Side-chain replacements in a nanobody against an avian galectin

An exposed stretch of β-sheet poses a mixed chemical problem. A binder must satisfy backbone hydrogen-bonding groups and cover hydrophobic side chains while accommodating the charges scattered among them. Here that surface belongs to a galectin from birds (Neognathae), and the binder is a nanobody (VHH). Nothing below is measured: the structures and the effects on binding all come from computational prediction.

Target sequence: MALRFEALYPEGICPGWSIVVKGETSSSSSMFEINLLCDPGDQIALHFNPRFSSSRIICNSFLDSQWGKEEVNTTFPFEAKEPFQVEIYSDQDYFHIFINENKVLQYKHRQKNLSSITKLQILNDIDISSVEITKRGLY

Starting nanobody: QLQLVESGGGLVQAGGSLRLSCTASGSIYDGGWFRQGPGKEREFVAVINRDGSRTYYVDSVKGRFTISRDNAKNTLYLQMNSLKSEDTAVYYCAAGYWRGDKLRYYWGKGTRVTVSS

Co-folded model of the target and the binder:
């Protein structure tokens, strides 16, 4: 496990915020994570885990010292060594995940205290070219 | 746009200390230090929030490195103690910068740290 990027926003980055990560991976056996973490205790509200070896996106949460049920998405619009963009937008009910500007999945909030989501982590096999966080507001 | 300039790198023997500085051209929201060792990808070292009340470190540097900030000078610091050869890397600072409704992260060009045994 290698932590590539970490950012802190104590006022919260959910709901109504968009997080845009641009990057690329080095091999077809790569995996990387984008995690949104909660205060206190670094619980994970969203674990977003593309796995290139199986062409699957795994999403989960780590709450109360345990992983929940994995949500698996088989739409995998990434290619190794190709630049990509991941956007994670949150509303009151879901994280909405866009890859290269196309909606790919949504993930219903398991962490209900959305204002406690204050940290972004990016881990493992990703070369990050940019990170941007935007206040979009709620629809 | 935010410009970040690191300084304070150099050659040091194992067990020694260095202090890195990173001066920004504007106000820093949160900030951090990252490093890229020979043949490796850039990795996280430490982060500090706006008022310095919260810090986080990668486990391999915990207890040896201290991140701090001086907001009046738009400057981040990394105090590196008990240096090991595996700390050899180019060290980059990064900082979040608000423009309107966007918080965008910028990286500096890096400063080289070489730890000899």
């Amino acid at each position: 496990m290698a932590l590539r990027f970490e950012a802190l926003y104590p006022e919260g980055i959910c709901p109504g915020w968009s997080i845009v990560v641009k990057g690329e991976t080095s091999s077809s056996s790569s995996m990387f994570e984008i995690n949104l973490l909660c205060d206190p205790g670094d619980q994970i509200a969203l674990h977003f885990n593309p796995r290139f070896s199986s062409s699957r996106i795994i999403c989960n949460s780590f709450l109360d010292s345990q992983w929940g049920k994995e949500e698996v998405n088989t739409t995998f619009p990434f290619e190794a060594k190709e630049p990509f963009q991941v956007e994670i937008y949150s509303d009151q009910d879901y994280f909405h995940i866009f890859i290269n500007e196309n909606k790919v999945l949504q993930y219903k909030h398991r962490q209900k205290n959305l204002s406690s989501i204050t940290k972004l982590q990016i881990l493992n096999d990703i070369d990050i070219s940019s990170v941007e966080i935007t206040k979009r507001g709620l629809y | 746009q935010l410009q970040l300039v690191e300084s304070g790198g150099g050659l040091v023997q194992a067990g020694g200390s260095l202090r890195l500085s990173c001066t920004a051209s504007g106000s820093i929201y949160d900030g951090g230090w990252f490093r890229q060792g020979p043949g490796k990808e850039r990795e996280f070292v430490a982060v500090i929030n706006r008022d310095g009340s919260r810090t986080y470190y990668v486990d391999s540097v915990k207890g040896r490195f201290t991140i701090s900030r001086d907001n009046a000078k738009n400057t981040l610091y990394l105090q590196m103690n008990s240096l090991k050869s595996e700390d050899t890397a180019v060290y980059y600072c990064a900082a979040g910068y608000w423009r309107g409704d966007k918080l965008r992260y910028y990286w500096g060009k890096g400063t080289r740290v070489t730890v000899s045994s």

Residues are numbered sequentially along each chain, not by an antibody scheme. The starting nanobody lies against two main target segments, L3 to P10 and V131 to K135. Each mutant is made from, and compared with, the best design so far, called the template.

The first mutant carries N49S, replacing a binder asparagine that rests against target L8 and P10. Predicted binding is greatly enhanced, and this mutant becomes the template. Serine touches the same two residues, while binder Y29 gains a hydrogen bond to target E11. A smaller side chain may let this region settle more comfortably, but the contacts alone do not explain so large an effect.

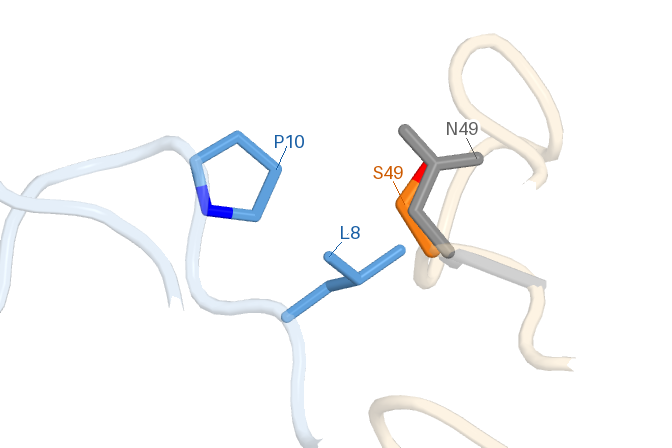
N49S beside target L8 and P10, with the old side chain in gray, the new one in orange and target residues in blue. Here and below, any dashes link polar atoms that lie close in one sampled model; the text goes by what most predictions agree on, which may be fewer bonds.

Binder R54 touches target P10, forms a salt bridge with D39 and hydrogen-bonds to T118. With R54I in place, the binder is predicted to match the template, which is retained. Isoleucine gives up both polar interactions and lies against target L8 and P10, while binder S49 loses contact with L8. The new hydrophobic contact may offset what is lost.

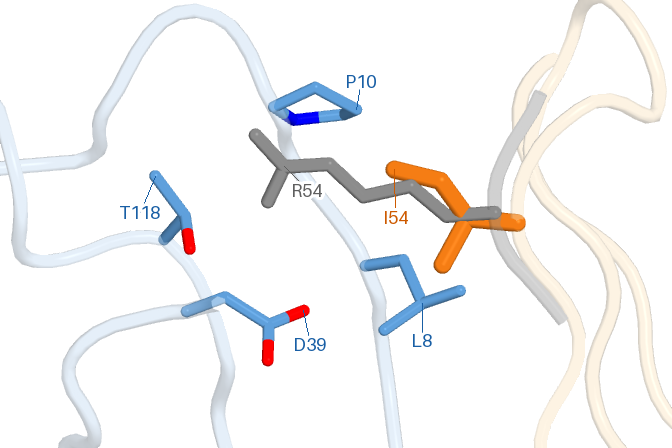
R54I with target L8, P10, D39 and T118.

The replacement K102T removes a binder lysine that contacts target E132 and T134 and pairs with the charge of E132. It is predicted to benefit binding and is carried forward. Threonine still touches target E132 and now hydrogen-bonds to T134, although binder L103 no longer packs against target I133. Its neighbours bond to the target backbone, so a β-branched residue that favors an extended chain plausibly suits this stretch better than a flexible lysine.

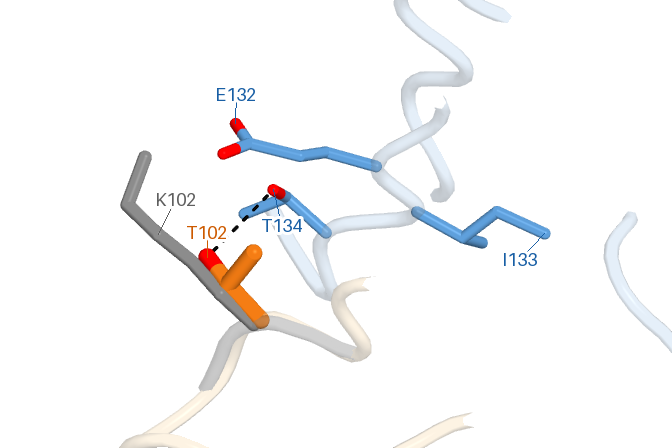
K102T alongside target E132, I133 and T134.

V47F puts an aromatic ring where the binder's valine meets target E6 and L8. The modelled complex is likely looser than the template's, so valine stays. Phenylalanine contacts target A7 and L8, and binder R54 also reaches L8. However, binder Y29 loses target Y9 and E11, and binder D30 loses its hydrogen bond to the L8 backbone. The extra bulk seems to dislodge nearby interactions.

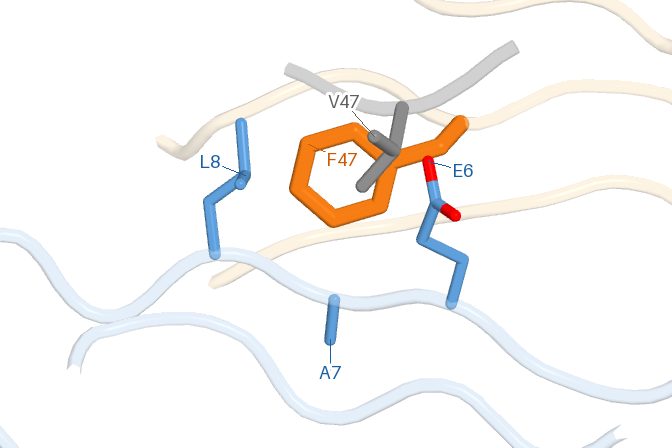
V47F with target E6, A7 and L8.

Next comes D30I, at a binder aspartate that touches target L8 and hydrogen-bonds to its backbone. Predicted binding deteriorates sharply, and the replacement is dropped. Isoleucine sits against target L8 and Y9, while binder Y29 loses its contact with Y9. A hydrocarbon side chain cannot accept a hydrogen bond, so the likely cost is a target backbone group covered but left without a partner.

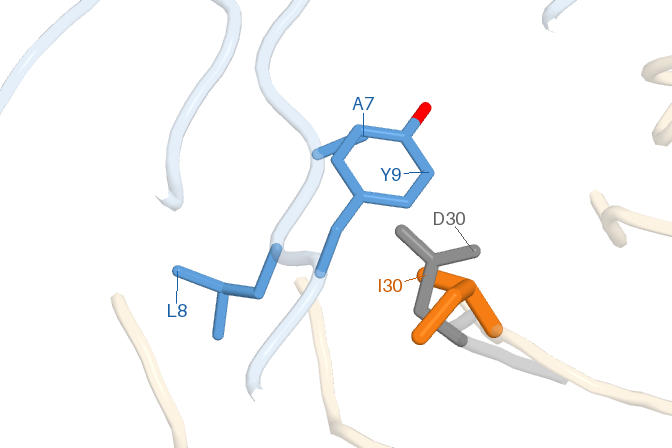
D30I near target A7, L8 and Y9.

Y56F removes the hydroxyl from a binder tyrosine lying against target L8 and K119. Computed binding is essentially unaffected, and the template stands. Phenylalanine only grazes target E6 and K119, and binder R54 loses contact with target P10. Since the ring's contacts can fade without a clear penalty, the tyrosine probably contributes little.

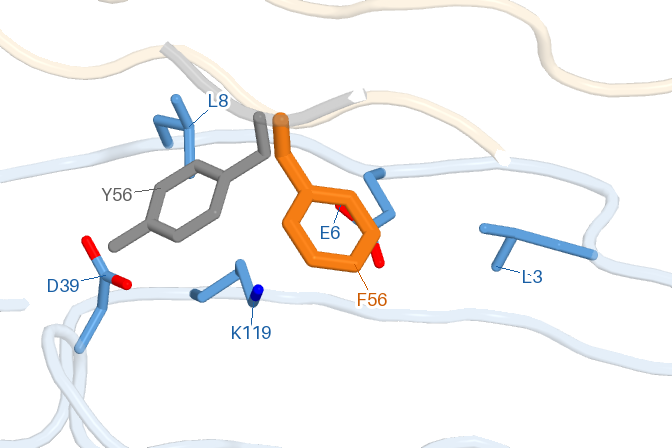
Y56F among target L3, E6, L8, D39 and K119.

Binder Y105 spreads across target F5, A7, V131 and I133, and its backbone hydrogen-bonds to that of V131. With Y105T in place, the binder is predicted to fall far short of the template, so tyrosine is kept. Threonine preserves the backbone bond and adds another hydrogen bond to the target V131 backbone, but packs only against F5. Binder D30 and R54 also lose packing against target L8 and P10, respectively. An added hydrogen bond apparently cannot repay the loss of hydrophobic coverage.

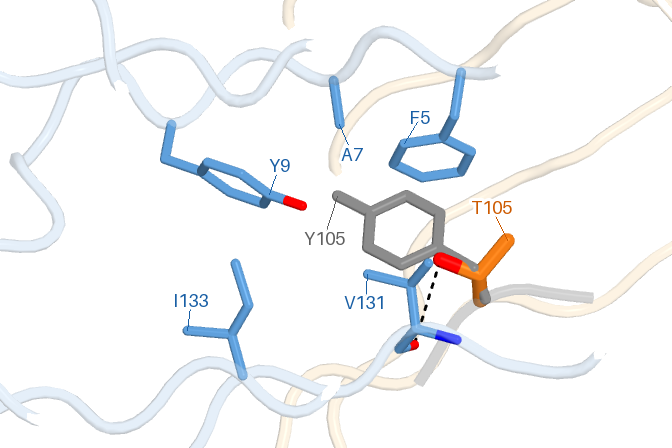
Y105T with target F5, A7, Y9, V131 and I133.

Y56D exchanges the binder tyrosine resting on target L8 and K119 for a short acid. The replacement is expected to benefit binding, and it joins N49S and K102T in the template. Aspartate forms a salt bridge with target K119 and touches E6. Binder S49 gains contact with target P10, while binder D30 loses packing against L8. The salt bridge appears to outweigh the like charges now brought together: binder D56 near target E6 and D42, and binder R54 near target K119.

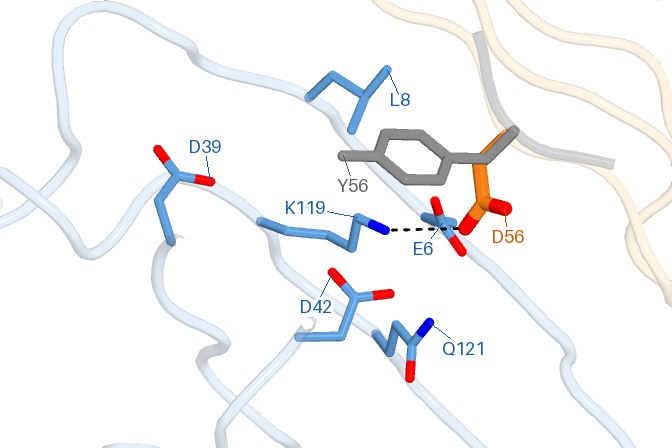
Y56D among target E6, L8, D39, D42, K119 and Q121.

R54Q neutralizes the binder arginine that sits near target K119, touches P10 and bonds to D39 and T118. The predicted complex is about as tight as the template's, and arginine remains. Glutamine keeps only the contact with target P10. Relief of repulsion may balance the lost bonds, or those bonds may be worth little in competition with water.

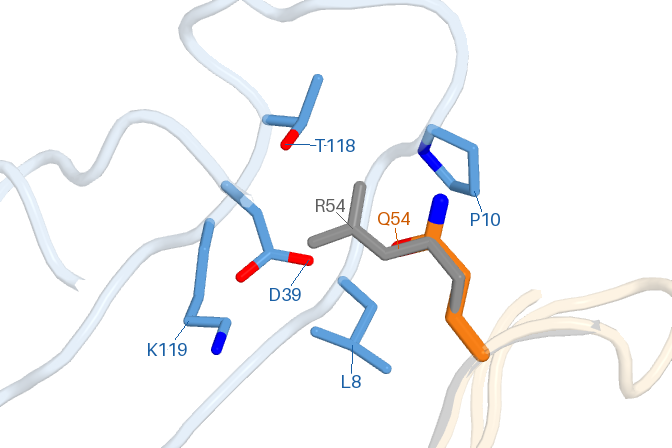
R54Q with target L8, P10, D39, T118 and K119.

In R50W, tryptophan replaces a binder arginine that forms a salt bridge with target E11. Predicted binding persists roughly unchanged, and the replacement is not adopted. Tryptophan leans on target P10 and E11 and hydrogen-bonds to E11, while binder R54 shifts from target P10 to L8. This looks like an even trade of a charge pair for packing and a hydrogen bond.

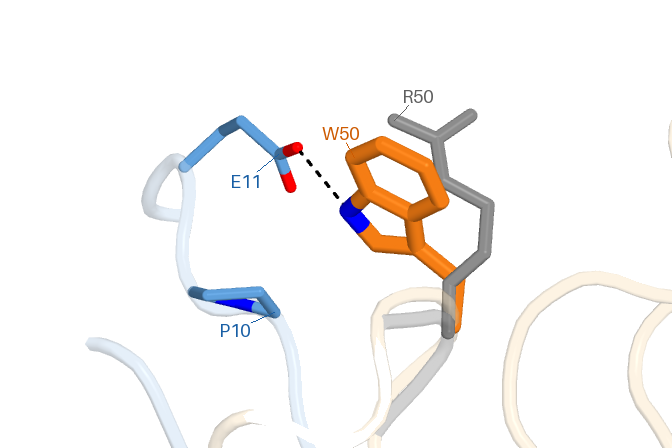
R50W beside target P10 and E11.

D56K reverses the charge of the binder aspartate that pairs with target K119, touches E6 and lies near D42. Modelled binding is greatly diminished, so aspartate stays. Lysine forms a salt bridge with target E6 but brings its positive charge close to K119. At this position the acid ranks above both aromatic residues and the base fares poorly, which suggests that target K119 matters more than the acids around it.

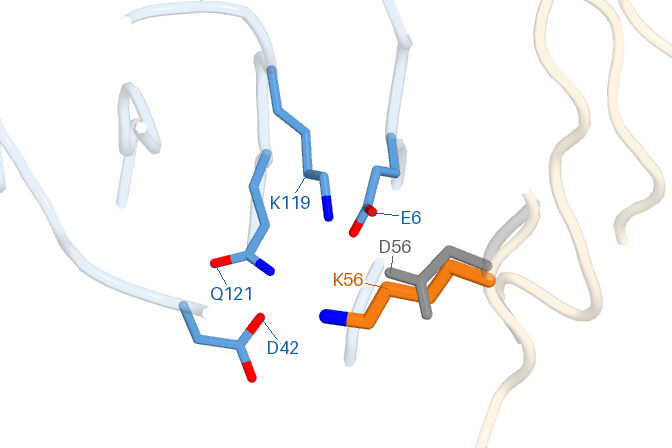
D56K with target E6, D42, K119 and Q121.

Binder Y29 rests against target Y9 and hydrogen-bonds to E11. With Y29H in place, the binder is computed to perform on a par with the template, which is kept. Histidine holds the contact with target Y9 but loses the bond to E11, while binder D30 and Y105 gain packing against target L8 and I133, respectively. A smaller ring seems sufficient, and the hydrogen bond dispensable.

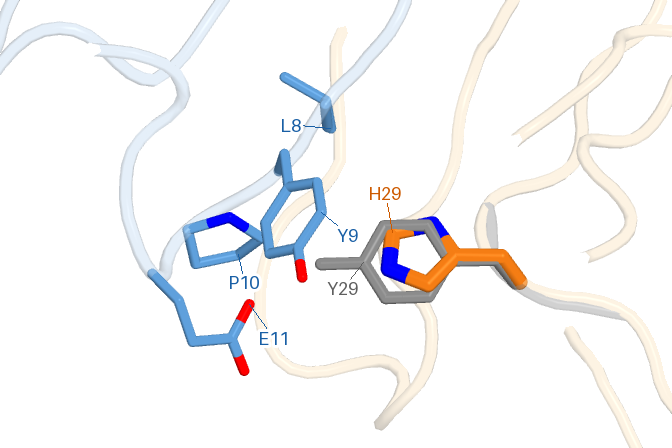
Y29H near target L8, Y9, P10 and E11.

R54I is now made in the template containing D56, where the binder arginine engages target P10, D39 and T118 and sits close to K119. The replacement is again predicted to be neutral and is left out. Isoleucine covers target L8 and P10, binder S49 loses contact with both, and binder D30 gains packing against L8. Contacts appear to be redistributed with little net effect.

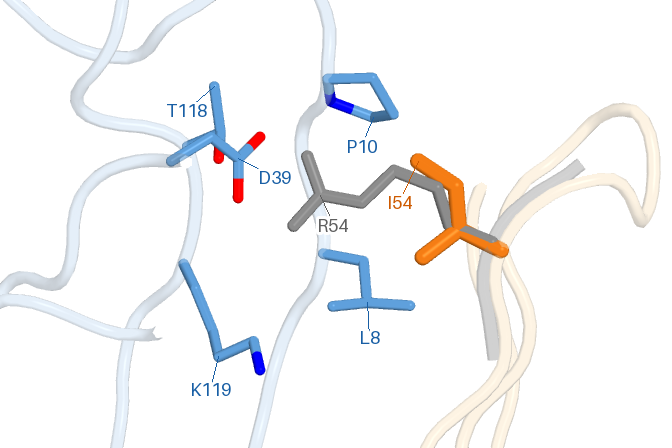
R54I with target L8, P10, D39, T118 and K119.

Y105L substitutes leucine for the binder tyrosine, which in this template covers target F5, A7 and V131. The complex is predicted to be far looser, and tyrosine is retained. Leucine keeps target F5, V131 and the backbone bond but misses A7. Binder S49 also loses target L8, and binder R54 loses P10 and T118. Both leucine and threonine fail to reach target A7, so the ring's size and shape probably matter beyond hydrophobicity alone.

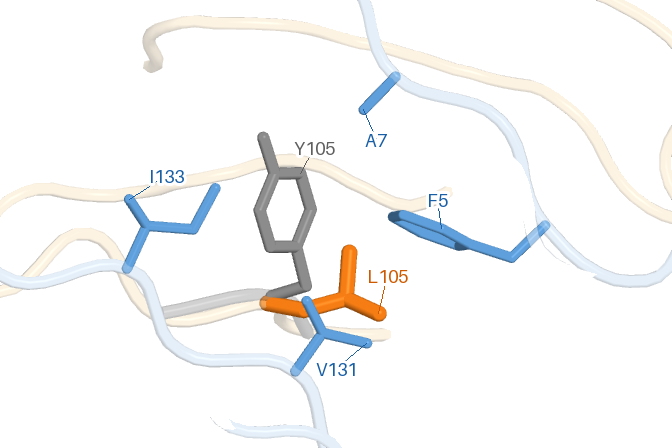
Y105L with target F5, A7, V131 and I133.

R104Y replaces a binder arginine that lies against target E132 and forms a salt bridge with it. Computed binding holds about level, and the template is unchanged. Tyrosine still touches target E132, without the charge pairing, and binder T102 loses its contact there. As with K102T, a salt bridge to this glutamate seems expendable.

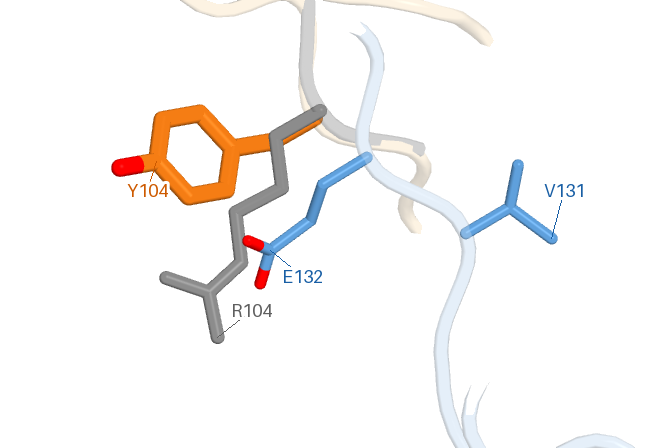
R104Y beside target V131 and E132.

The best design of the series carries N49S, K102T and Y56D. Its predicted binding ranks far above that of the starting nanobody, and its interface is modelled with confidence.

Final nanobody: QLQLVESGGGLVQAGGSLRLSCTASGSIYDGGWFRQGPGKEREFVAVISRDGSRTDYVDSVKGRFTISRDNAKNTLYLQMNSLKSEDTAVYYCAAGYWRGDTLRYYWGKGTRVTVSS

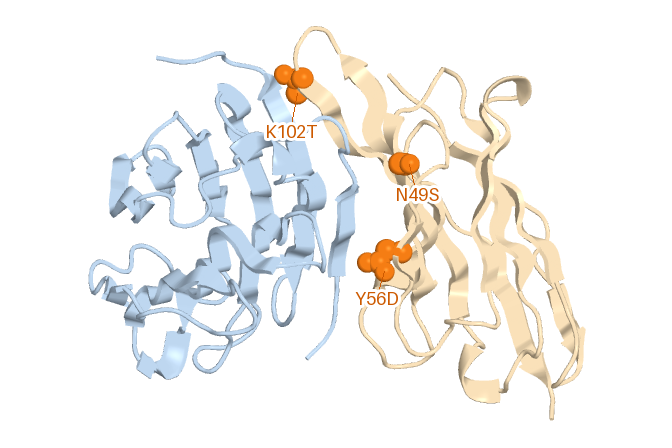
The whole final complex, with the target in pale blue, the binder in pale orange and the side chains of N49S, K102T and Y56D as orange spheres.

The predictions favor a binder whose residues 101, 103 and 105 pair with the backbone of target K135, I133 and V131, with a threonine at 102 bonding to target T134. They favor a broad aromatic ring at binder 105 over target F5, A7 and V131, a hydrogen-bond acceptor at 30 for the target L8 backbone, a small serine at 49 and an acid at 56 facing target K119. Binder F34, F44, W98 and W107 supply further aromatic contacts, though their importance is untested. Binder positions 29, 50, 54 and 104 tolerate the replacements tried, even when polar bonds are lost. The changes to avoid in the binder, by these predictions, are a bulky ring at 47, a hydrophobic residue in place of the acceptor at 30, a positive charge at 56 and a smaller, nonaromatic side chain at 105.